The target is a transposase family protein from Bacillaceae, possibly a single domain of it: MIDFQEKYNVFQSALEIPEPWYVFHHELAKDEKTLHIYIEYRKGAEFSCPKCGASGCKVHDTQDQDRTWRHLDFWQYKTILHARVPRVKCNSCNSILTVQNDWARPGAGLSLFFEYHVMSLMVEMPVSAVARKVGEHDTRLWRVFKYYVNEAMKNIDVTGVTRIAMDETKKEAESMTKDEFRRYAYSHG

The starting design is a 64-residue minibinder: MKEKKEVFVHVEDGHLSLYNENKGEYEPLFKVKHPEMLDNANIEVVENLKDRGLTVKVFDKFKQ

The predicted pose of the binder on its target:
């Protein structure tokens, strides 16, 4: 008999959950219109240090209580991911640290896929409309929006920059050449 | 160093823009289409720059 459930585990594949994590259980709670997906790590799993990146960190302990994350909807069902998150011992840092899950930001209750989805909506429509559409609180979505704006700002290099004041008149703004800006930006002191 | 560090950003049609040296032109920092969400993105940008210790001056040539 072919084990079609193992071969065609759509949740494992669709979630793109990397080793050593795997989906071991799911429950469709139809009266709550919620799909629950339960994720665990393999026995003997090793993780990268969340602080220094050292590989091969072994599990020190694991919290007893599941963490949960709102994921993208499964058809008409809200999807909730469940996992117990371990702490690892990093011999390089000599520290015990909570692993970073690949599917969510540290401390977040939303998966990365869910956050990316609501961000794609929030560039087109107001937060209150998105909140109604996805069934989340406005304040939660505002925190997501603020986070990703600030993440994008990390790519903005202001080291050593002094900028020429931009006049509100178009003439003065258009008179600054690329060479003038470069000379100003690279001048000493 | 106590010298004022100022970042000037151009506001056109509600977009905050920085000079892109590779293209030789100003580009919007974000392509947020909805006006309310654009305003809120701009607020977060200004606060981010202030948190880096910069004095931010914003010019909006359409509000004169």
């Amino acid at each position: 008999m072919i084990d079609f459930q193992e071969k065609y585990n759509v949740f494992q594949s669709a979630l793109e959950i990397p080793e050593p994590w795997y989906v071991f259980h799911h429950e469709l709670a139809k009266d709550e219109k919620t799909l629950h997906i339960y994720i665990e790590y393999r026995k003997g799993a090793e993780f990268s240090c969340p602080k220094c990146g050292a590989s091969g960190c072994k599990v020190h302990d694991t919290q007893d209580q599941d963490r949960t994350w709102r994921h993208l909807d499964f058809w008409q069902y809200k999807t909730i991911l469940h996992a117990r998150v371990p702490r690892v011992k990093c011999n390089s840092c000599n520290s015990i640290l909570t692993v970073q899950n690949d599917w969510a930001r540290p401390g977040a209750g939303l998966s990365l896929f869910f956050e990316y989805h609501v961000m794609s909506l929030m560039v087109e429509m107001p937060v209150s409309a998105v909140a109604r559409k996805v069934g989340e609180h406005d304040t939660r979505l505002w925190r997501v929006f603020k986070y990703y704006v600030n993440e994008a700002m990390k790519n903005i290099d202001v080291t050593g920059v002094t900028r020429i004041a931009m006049d509100e008149t178009k003439k003065e703004a258009e008179s600054m050449t690329k060479d003038e800006f470069r000379r100003y930006a690279y001048s000493h002191g | 160093m106590k010298e004022k560090k100022e970042v000037f950003v151009h506001v056109e049609d509600g977009h905050l823009s920085l000079y892109n040296e590779n293209k030789g032109e100003y580009e919007p920092l974000f392509k947020v289409k909805h006006p309310e969400m654009l305003d809120n993105a701009n607020i977060e940008v200004v606060e981010n720059l202030k948190d880096r210790g910069l004095t931010v001056k914003v010019f909006d040539k359409f509000k004169q």

The site is largely helical. The binder's helix and the loop before it cover target residues Met122 to Val127 and a face bearing Trp142, Phe145, Val149 and Met153, while its first strand lies against target Arg163 to Ala165. All structures and binding outcomes here are computed predictions, not measurements.

## Step 1: Arg52Asn

Binder Arg52, in the helix, hydrogen-bonds to the backbone of target Met153 and Ile156. The Arg52Asn variant is predicted to lose much of its affinity, and has no reliable placement on the target. Asparagine is probably too short to reach those backbone atoms. The starting design remains the current lead.

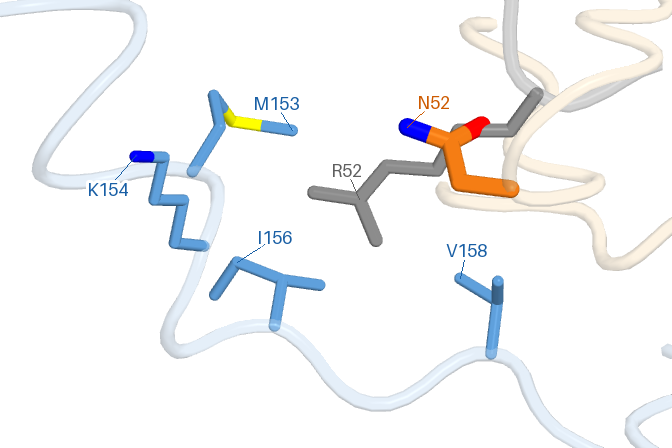
Arg52Asn overlaid on the earlier pose near target Met153 and Ile156, with the old side chain gray, the new one orange and target residues blue. Here and below, any dashes link polar atoms that lie close in one sampled model; some don't hold up in repeat predictions, and the text doesn't count them.

## Step 2: Gln64Arg

Gln64, at the binder's tail, makes no lasting target contact. Carrying Gln64Arg, the modelled complex appears about as stable as the current lead. The pose shifts, but arginine also finds no steady partner, which may be why it adds nothing. The change is not kept.

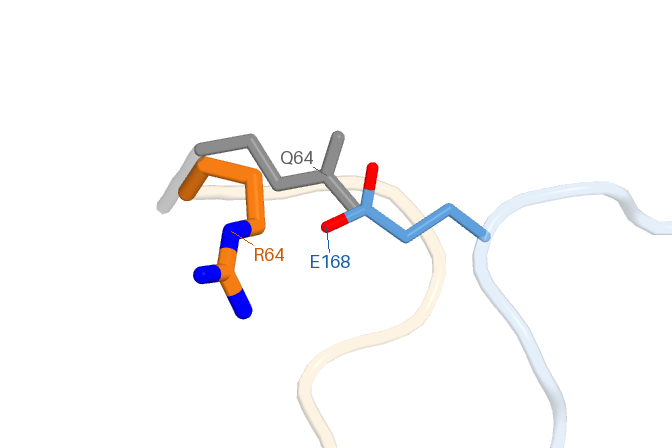
Gln64Arg, shown with target Glu168.

## Step 3: Asn40His

Asn40, in the binder's helix, rests against target Trp142. It would seem that Asn40His leaves predicted affinity about where it was. Histidine meets the same tryptophan in a shifted pose, apparently doing the same job, so Asn40 stays.

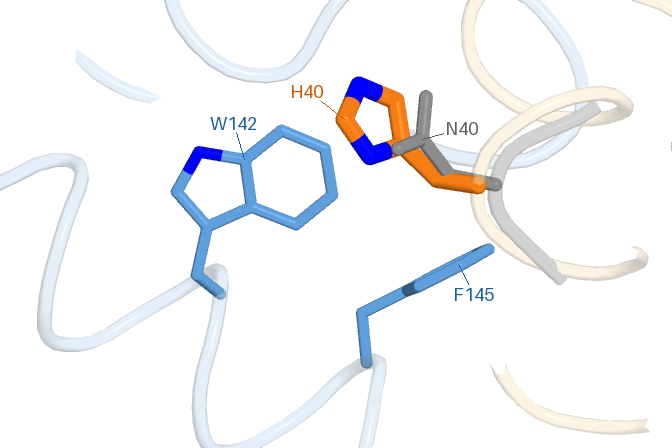
Asn40His near target Trp142 and Phe145, with the old binder overlaid on the new pose.

## Step 4: Lys31Tyr

Lys31, in the binder's third strand, only grazes target Val123. Following Lys31Tyr, the binder is predicted to bind more strongly, and this variant becomes the current lead.

Tyrosine sits against Val123, and its broad ring probably suits that nonpolar side chain better than a flexible, charged lysine does. The pose also shifts, which may contribute: binder Val9 and Asn42 reach target Met166, and binder Phe59 reaches target Tyr184. Meanwhile, binder Val32 leaves Val123, and binder Lys33 loses its salt bridge to target Glu124.

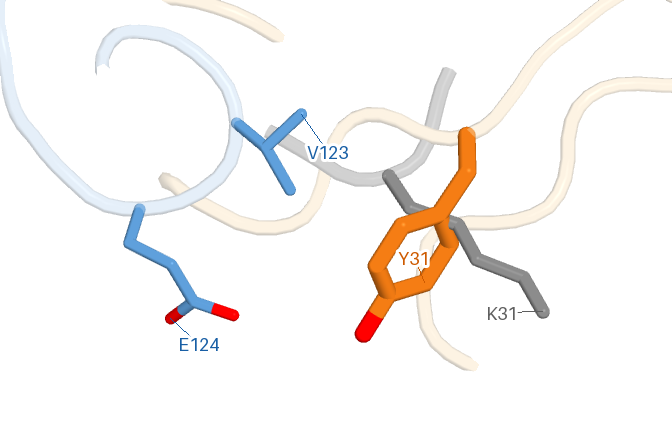
Lys31Tyr beside target Val123 and Glu124.

## Step 5: Met37Leu

Met37, in the binder's helix, nestles among target Met122, Pro126, Val127, Trp142 and Phe145. With Met37Leu, the binder is expected to bind far less readily, and the change is dropped. No dependable pose emerges. Both residues are hydrophobic, so shape is the likely cause: branched leucine may not fit where slender methionine does.

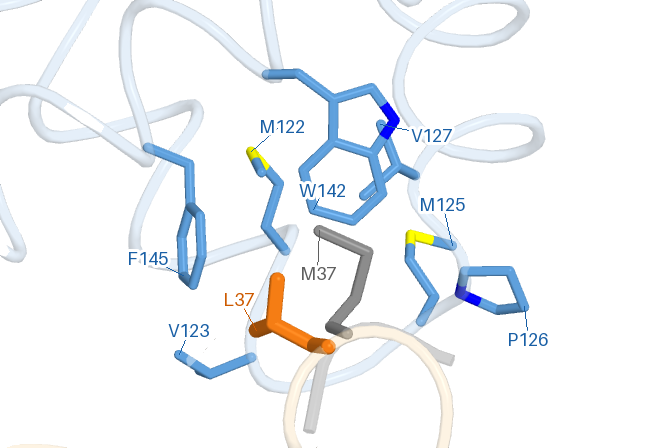
Met37Leu among target Met122, Pro126, Val127, Trp142 and Phe145.

## Step 6: Val58Ile

Val58, in the binder's fourth strand, has no steady partner on the target. For Val58Ile, the prediction is no real difference. Isoleucine touches target Met166 and Phe181 in a shifted pose, while binder Phe59 loses target Tyr184. Gain and loss may cancel, and the current lead stands.

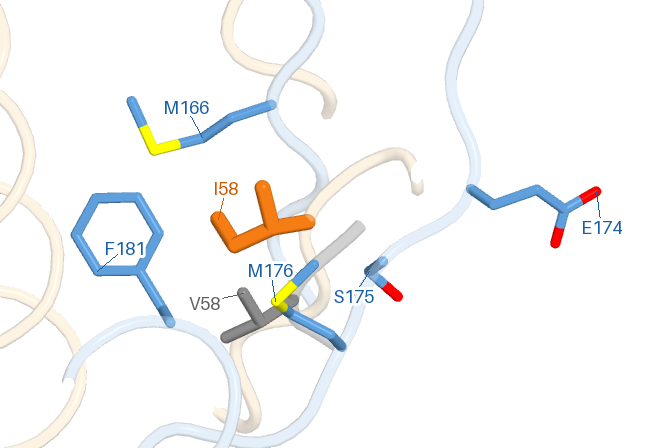
Val58Ile near target Met166 and Phe181, with the old binder overlaid on the new pose.

## Step 7: Val11Ser and Lys57Tyr

On the binder's strands, Val11 shares a backbone hydrogen bond with target Asp167, and Lys57 brushes target Ile164. The variant with Val11Ser and Lys57Tyr is predicted to lose affinity sharply and is set aside. It cannot be placed with confidence. Serine favors strands less than valine and might loosen the backbone pairing, but either change could be responsible.

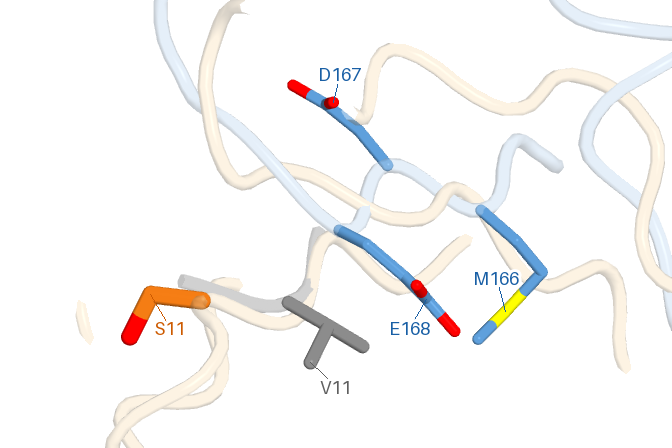
Val11Ser overlaid on the earlier pose near target Met166, Asp167 and Glu168.

## Step 8: Glu44Ile

Glu44, in the binder's helix, lies against target Lys146 and Val149. Carrying Glu44Ile, the modelled complex appears far less stable than the current lead, and its geometry is uncertain. Glutamate can offer its carbon stem to valine and its charge to lysine, a dual role that isoleucine presumably cannot fill. Glu44 stays.

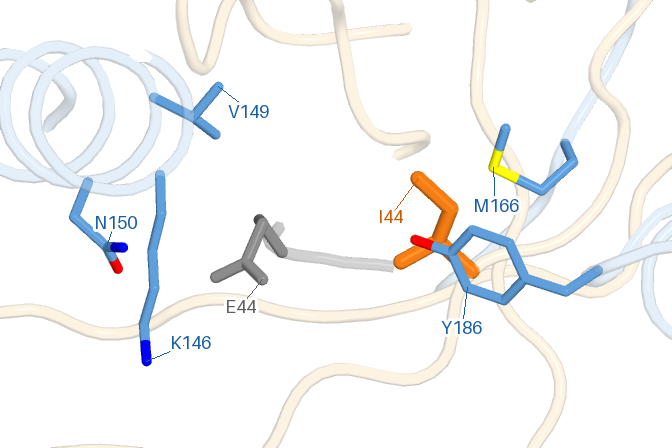
Glu44Ile overlaid on the earlier pose near target Lys146, Val149 and Asn150.

## Step 9: Phe30Tyr and Val46Phe

Phe30, in the binder's third strand, contacts target Val149 and Ala152, while Val46 in its helix has no steady contact. It would seem that Phe30Tyr with Val46Phe leaves predicted affinity lower, so neither is kept.

In the shifted pose, Phe46 reaches target Met166 and Phe181, but Tyr30 has no lasting hold. The added hydroxyl may suit that nonpolar patch poorly, or the bulk of Phe46 may displace the binder.

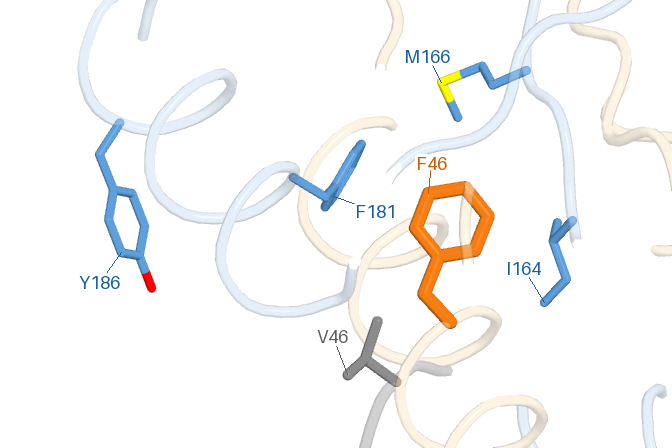
Val46Phe with target Ile164, Met166, Phe181 and Tyr186.

## Step 10: Phe8Arg and Asp60Ile

Phe8, in the binder's first strand, leans on target Ala165, and Asp60, in its fourth, skims target Tyr184. Following Phe8Arg and Asp60Ile, predicted binding is much weaker, with no trustworthy pose, and both are discarded. Arginine may be repelled by nearby target Arg163, though the two changes cannot be separated here.

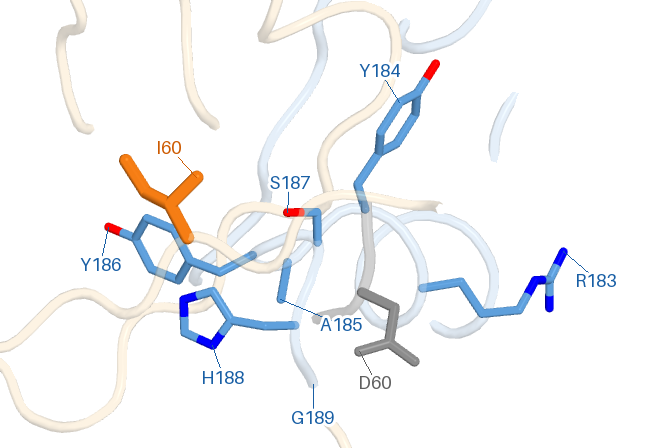
Asp60Ile overlaid on the earlier pose near target Arg183, Tyr184 and Ala185.

## Step 11: Lys61Arg and Phe62Tyr

In the binder's tail, Lys61 just reaches target Glu168, and Phe62 has no regular partner. With Lys61Arg and Phe62Tyr, the binder is expected to bind much as before, so the current lead stands. Arg61 forms a salt bridge with target Asp167 and both touches and hydrogen-bonds to target Thr169, while Tyr62 meets target Ala173. The cost of ordering a loose tail may offset these contacts.

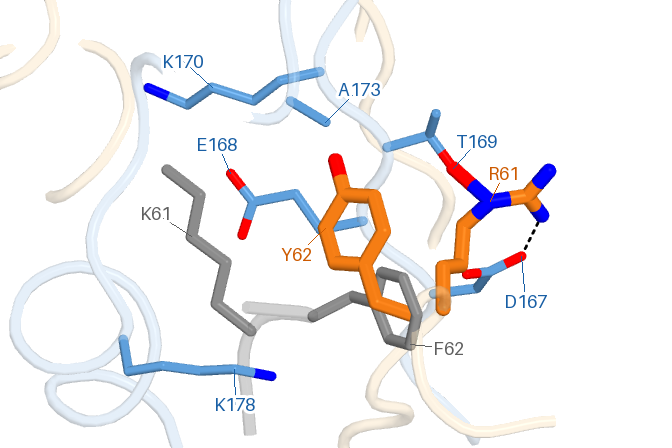
Lys61Arg and Phe62Tyr near target Asp167, Thr169 and Ala173, with the old binder overlaid on the new pose.

## Step 12: Val11Asn and Asp60Leu

Binder Val11 pairs with the backbone of target Asp167, and binder Asp60 lightly touches target Tyr184. The variant with Val11Asn and Asp60Leu is predicted to suffer a large loss of affinity and is dropped. Its pose is unresolved. Asparagine, like serine, may weaken the strand, while leucine, like isoleucine, removes a charge at position 60. Neither position is tested alone.

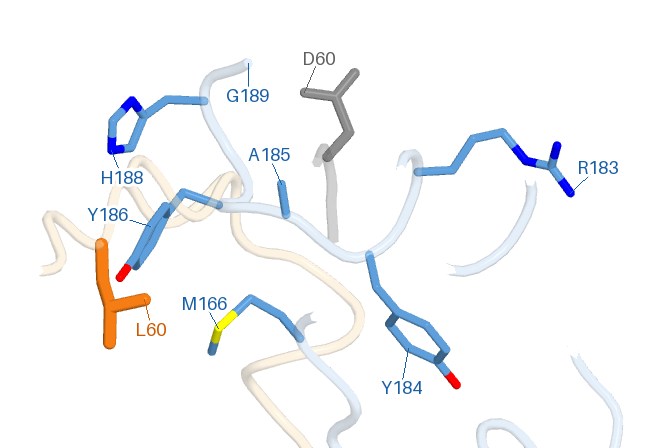
Asp60Leu overlaid on the earlier pose near target Met166, Arg183 and Tyr184.

## Step 13: Glu36Val and Met37Leu

Binder Glu36 skirts target Pro126, Val127 and Trp142, beside the hydrophobic cluster holding binder Met37. Carrying Glu36Val and Met37Leu, the computed complex appears far less stable than the current lead, and neither is retained. No convincing pose is found. Met37Leu alone causes a large loss and could explain this one, with no sign that valine compensates.

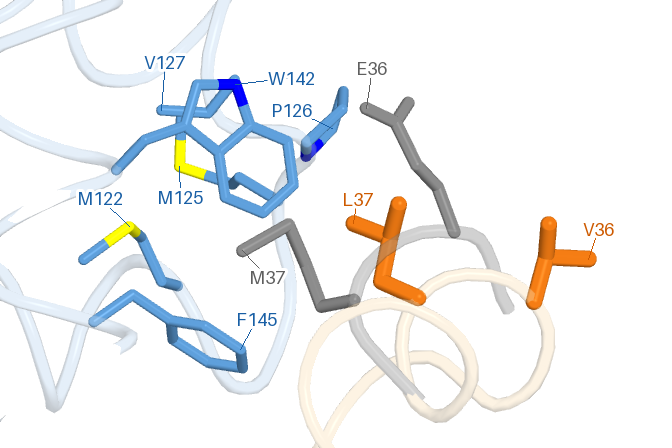
Glu36Val and Met37Leu overlaid on the earlier pose near target Pro126, Val127 and Trp142.

## Step 14: His34Val and Asn40Phe

Binder His34, in a loop, makes a backbone hydrogen bond with target Val123 and lies along Glu124, Met125 and Pro126. Binder Asn40 touches target Trp142. It would seem that His34Val with Asn40Phe leaves predicted affinity lower, and the pair is not kept. Without a reliable pose, the cause is unclear: valine may distort the loop, or phenylalanine may crowd a spot that tolerates the smaller histidine.

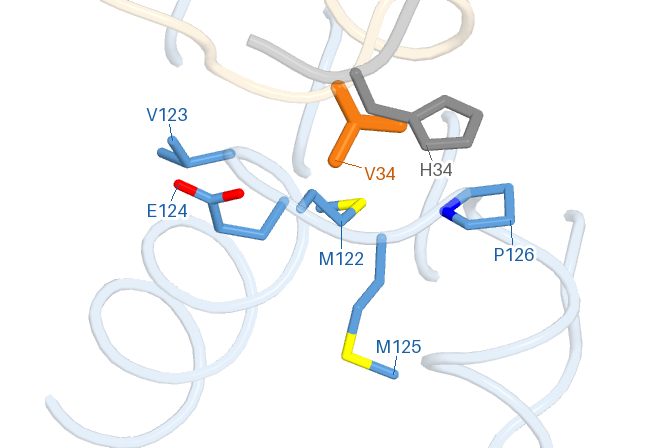
His34Val overlaid on the earlier pose beside target Met122 to Pro126.

## Step 15: Glu6Leu and Val32Phe

Glu6, in the binder's first strand, touches target Arg163 and pairs with its backbone. Binder Val32, in a loop, contacts target Phe145. Following Glu6Leu and Val32Phe, the binder is predicted to bind far more strongly and becomes the current lead.

Phe32 spans target Met122, Val123 and Phe145, plausibly filling hydrophobic space that valine leaves open. Leu6 rests on target Arg163 and Ala165 without the backbone bond. Elsewhere, binder Asn40 replaces Ala41 against Phe145, binder Val56 replaces Val9 and Asn42 against target Met166, and binder Lys57 meets Arg163. This step alone cannot apportion the credit.

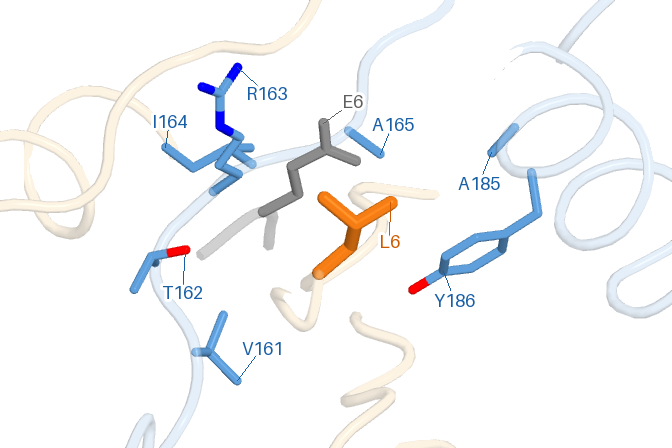
Glu6Leu beside target Arg163, Ile164 and Ala165.

## Step 16: Leu6Glu

Binder Leu6 lies against target Arg163 and Ala165, and Leu6Glu restores the starting residue. The binder is now expected to bind more readily, making this variant the current lead.

Glu6 regains the backbone bond to Arg163 and touches Ala165. As the pose shifts, binder Met1 and Glu3 reach target Met166 and Ile164, respectively. Binder Lys4 pairs with the backbone of Ala165 and escapes the like charge of Arg163, although binder Lys5 loses its contact with target Val161 and its backbone bond to Thr162. Better strand pairing and charge balance probably explain the gain. The reversal also points to Val32Phe as the source of the previous improvement.

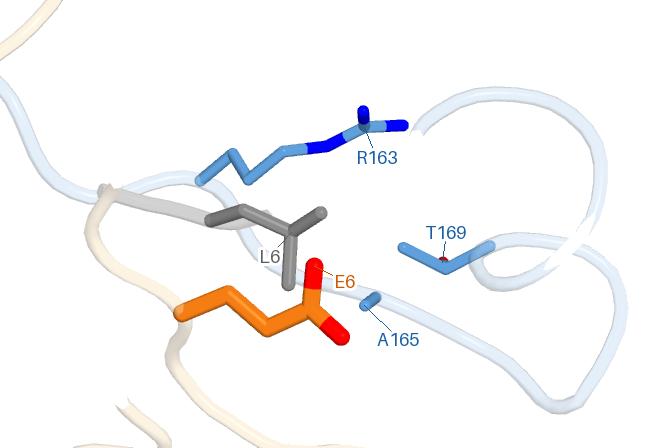
Leu6Glu near target Arg163 and Ala165, with the old binder overlaid on the new pose.

## What the target wants

The best design by prediction differs from the start by Lys31Tyr and Val32Phe: MKEKKEVFVHVEDGHLSLYNENKGEYEPLFYFKHPEMLDNANIEVVENLKDRGLTVKVFDKFKQ

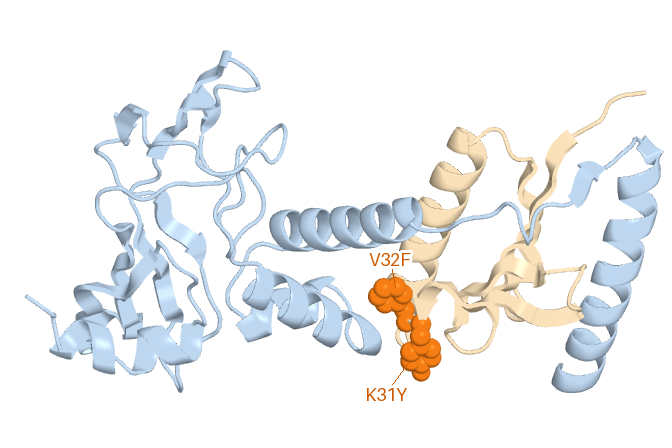
The final complex, with the target pale blue, the binder pale orange and the Lys31Tyr and Val32Phe side chains as orange spheres.

The predictions favor aromatic side chains at binder positions 31 and 32, covering the target patch of Met122, Val123 and Phe145, with a flexible methionine at 37 beside them. Along the binder's helix, they favor glutamate at 44 against target Lys146 and Val149, and a long arginine at 52 to reach the target backbone. At binder position 6, near target Arg163, glutamate is preferred to leucine.

Paired changes suggest, less firmly, keeping binder Phe8, Val11, Phe30, His34 and Asp60. The clearest things to avoid are leucine at 37, isoleucine at 44 and asparagine at 52. Extra contacts from binder position 58 or the tail bring no predicted benefit.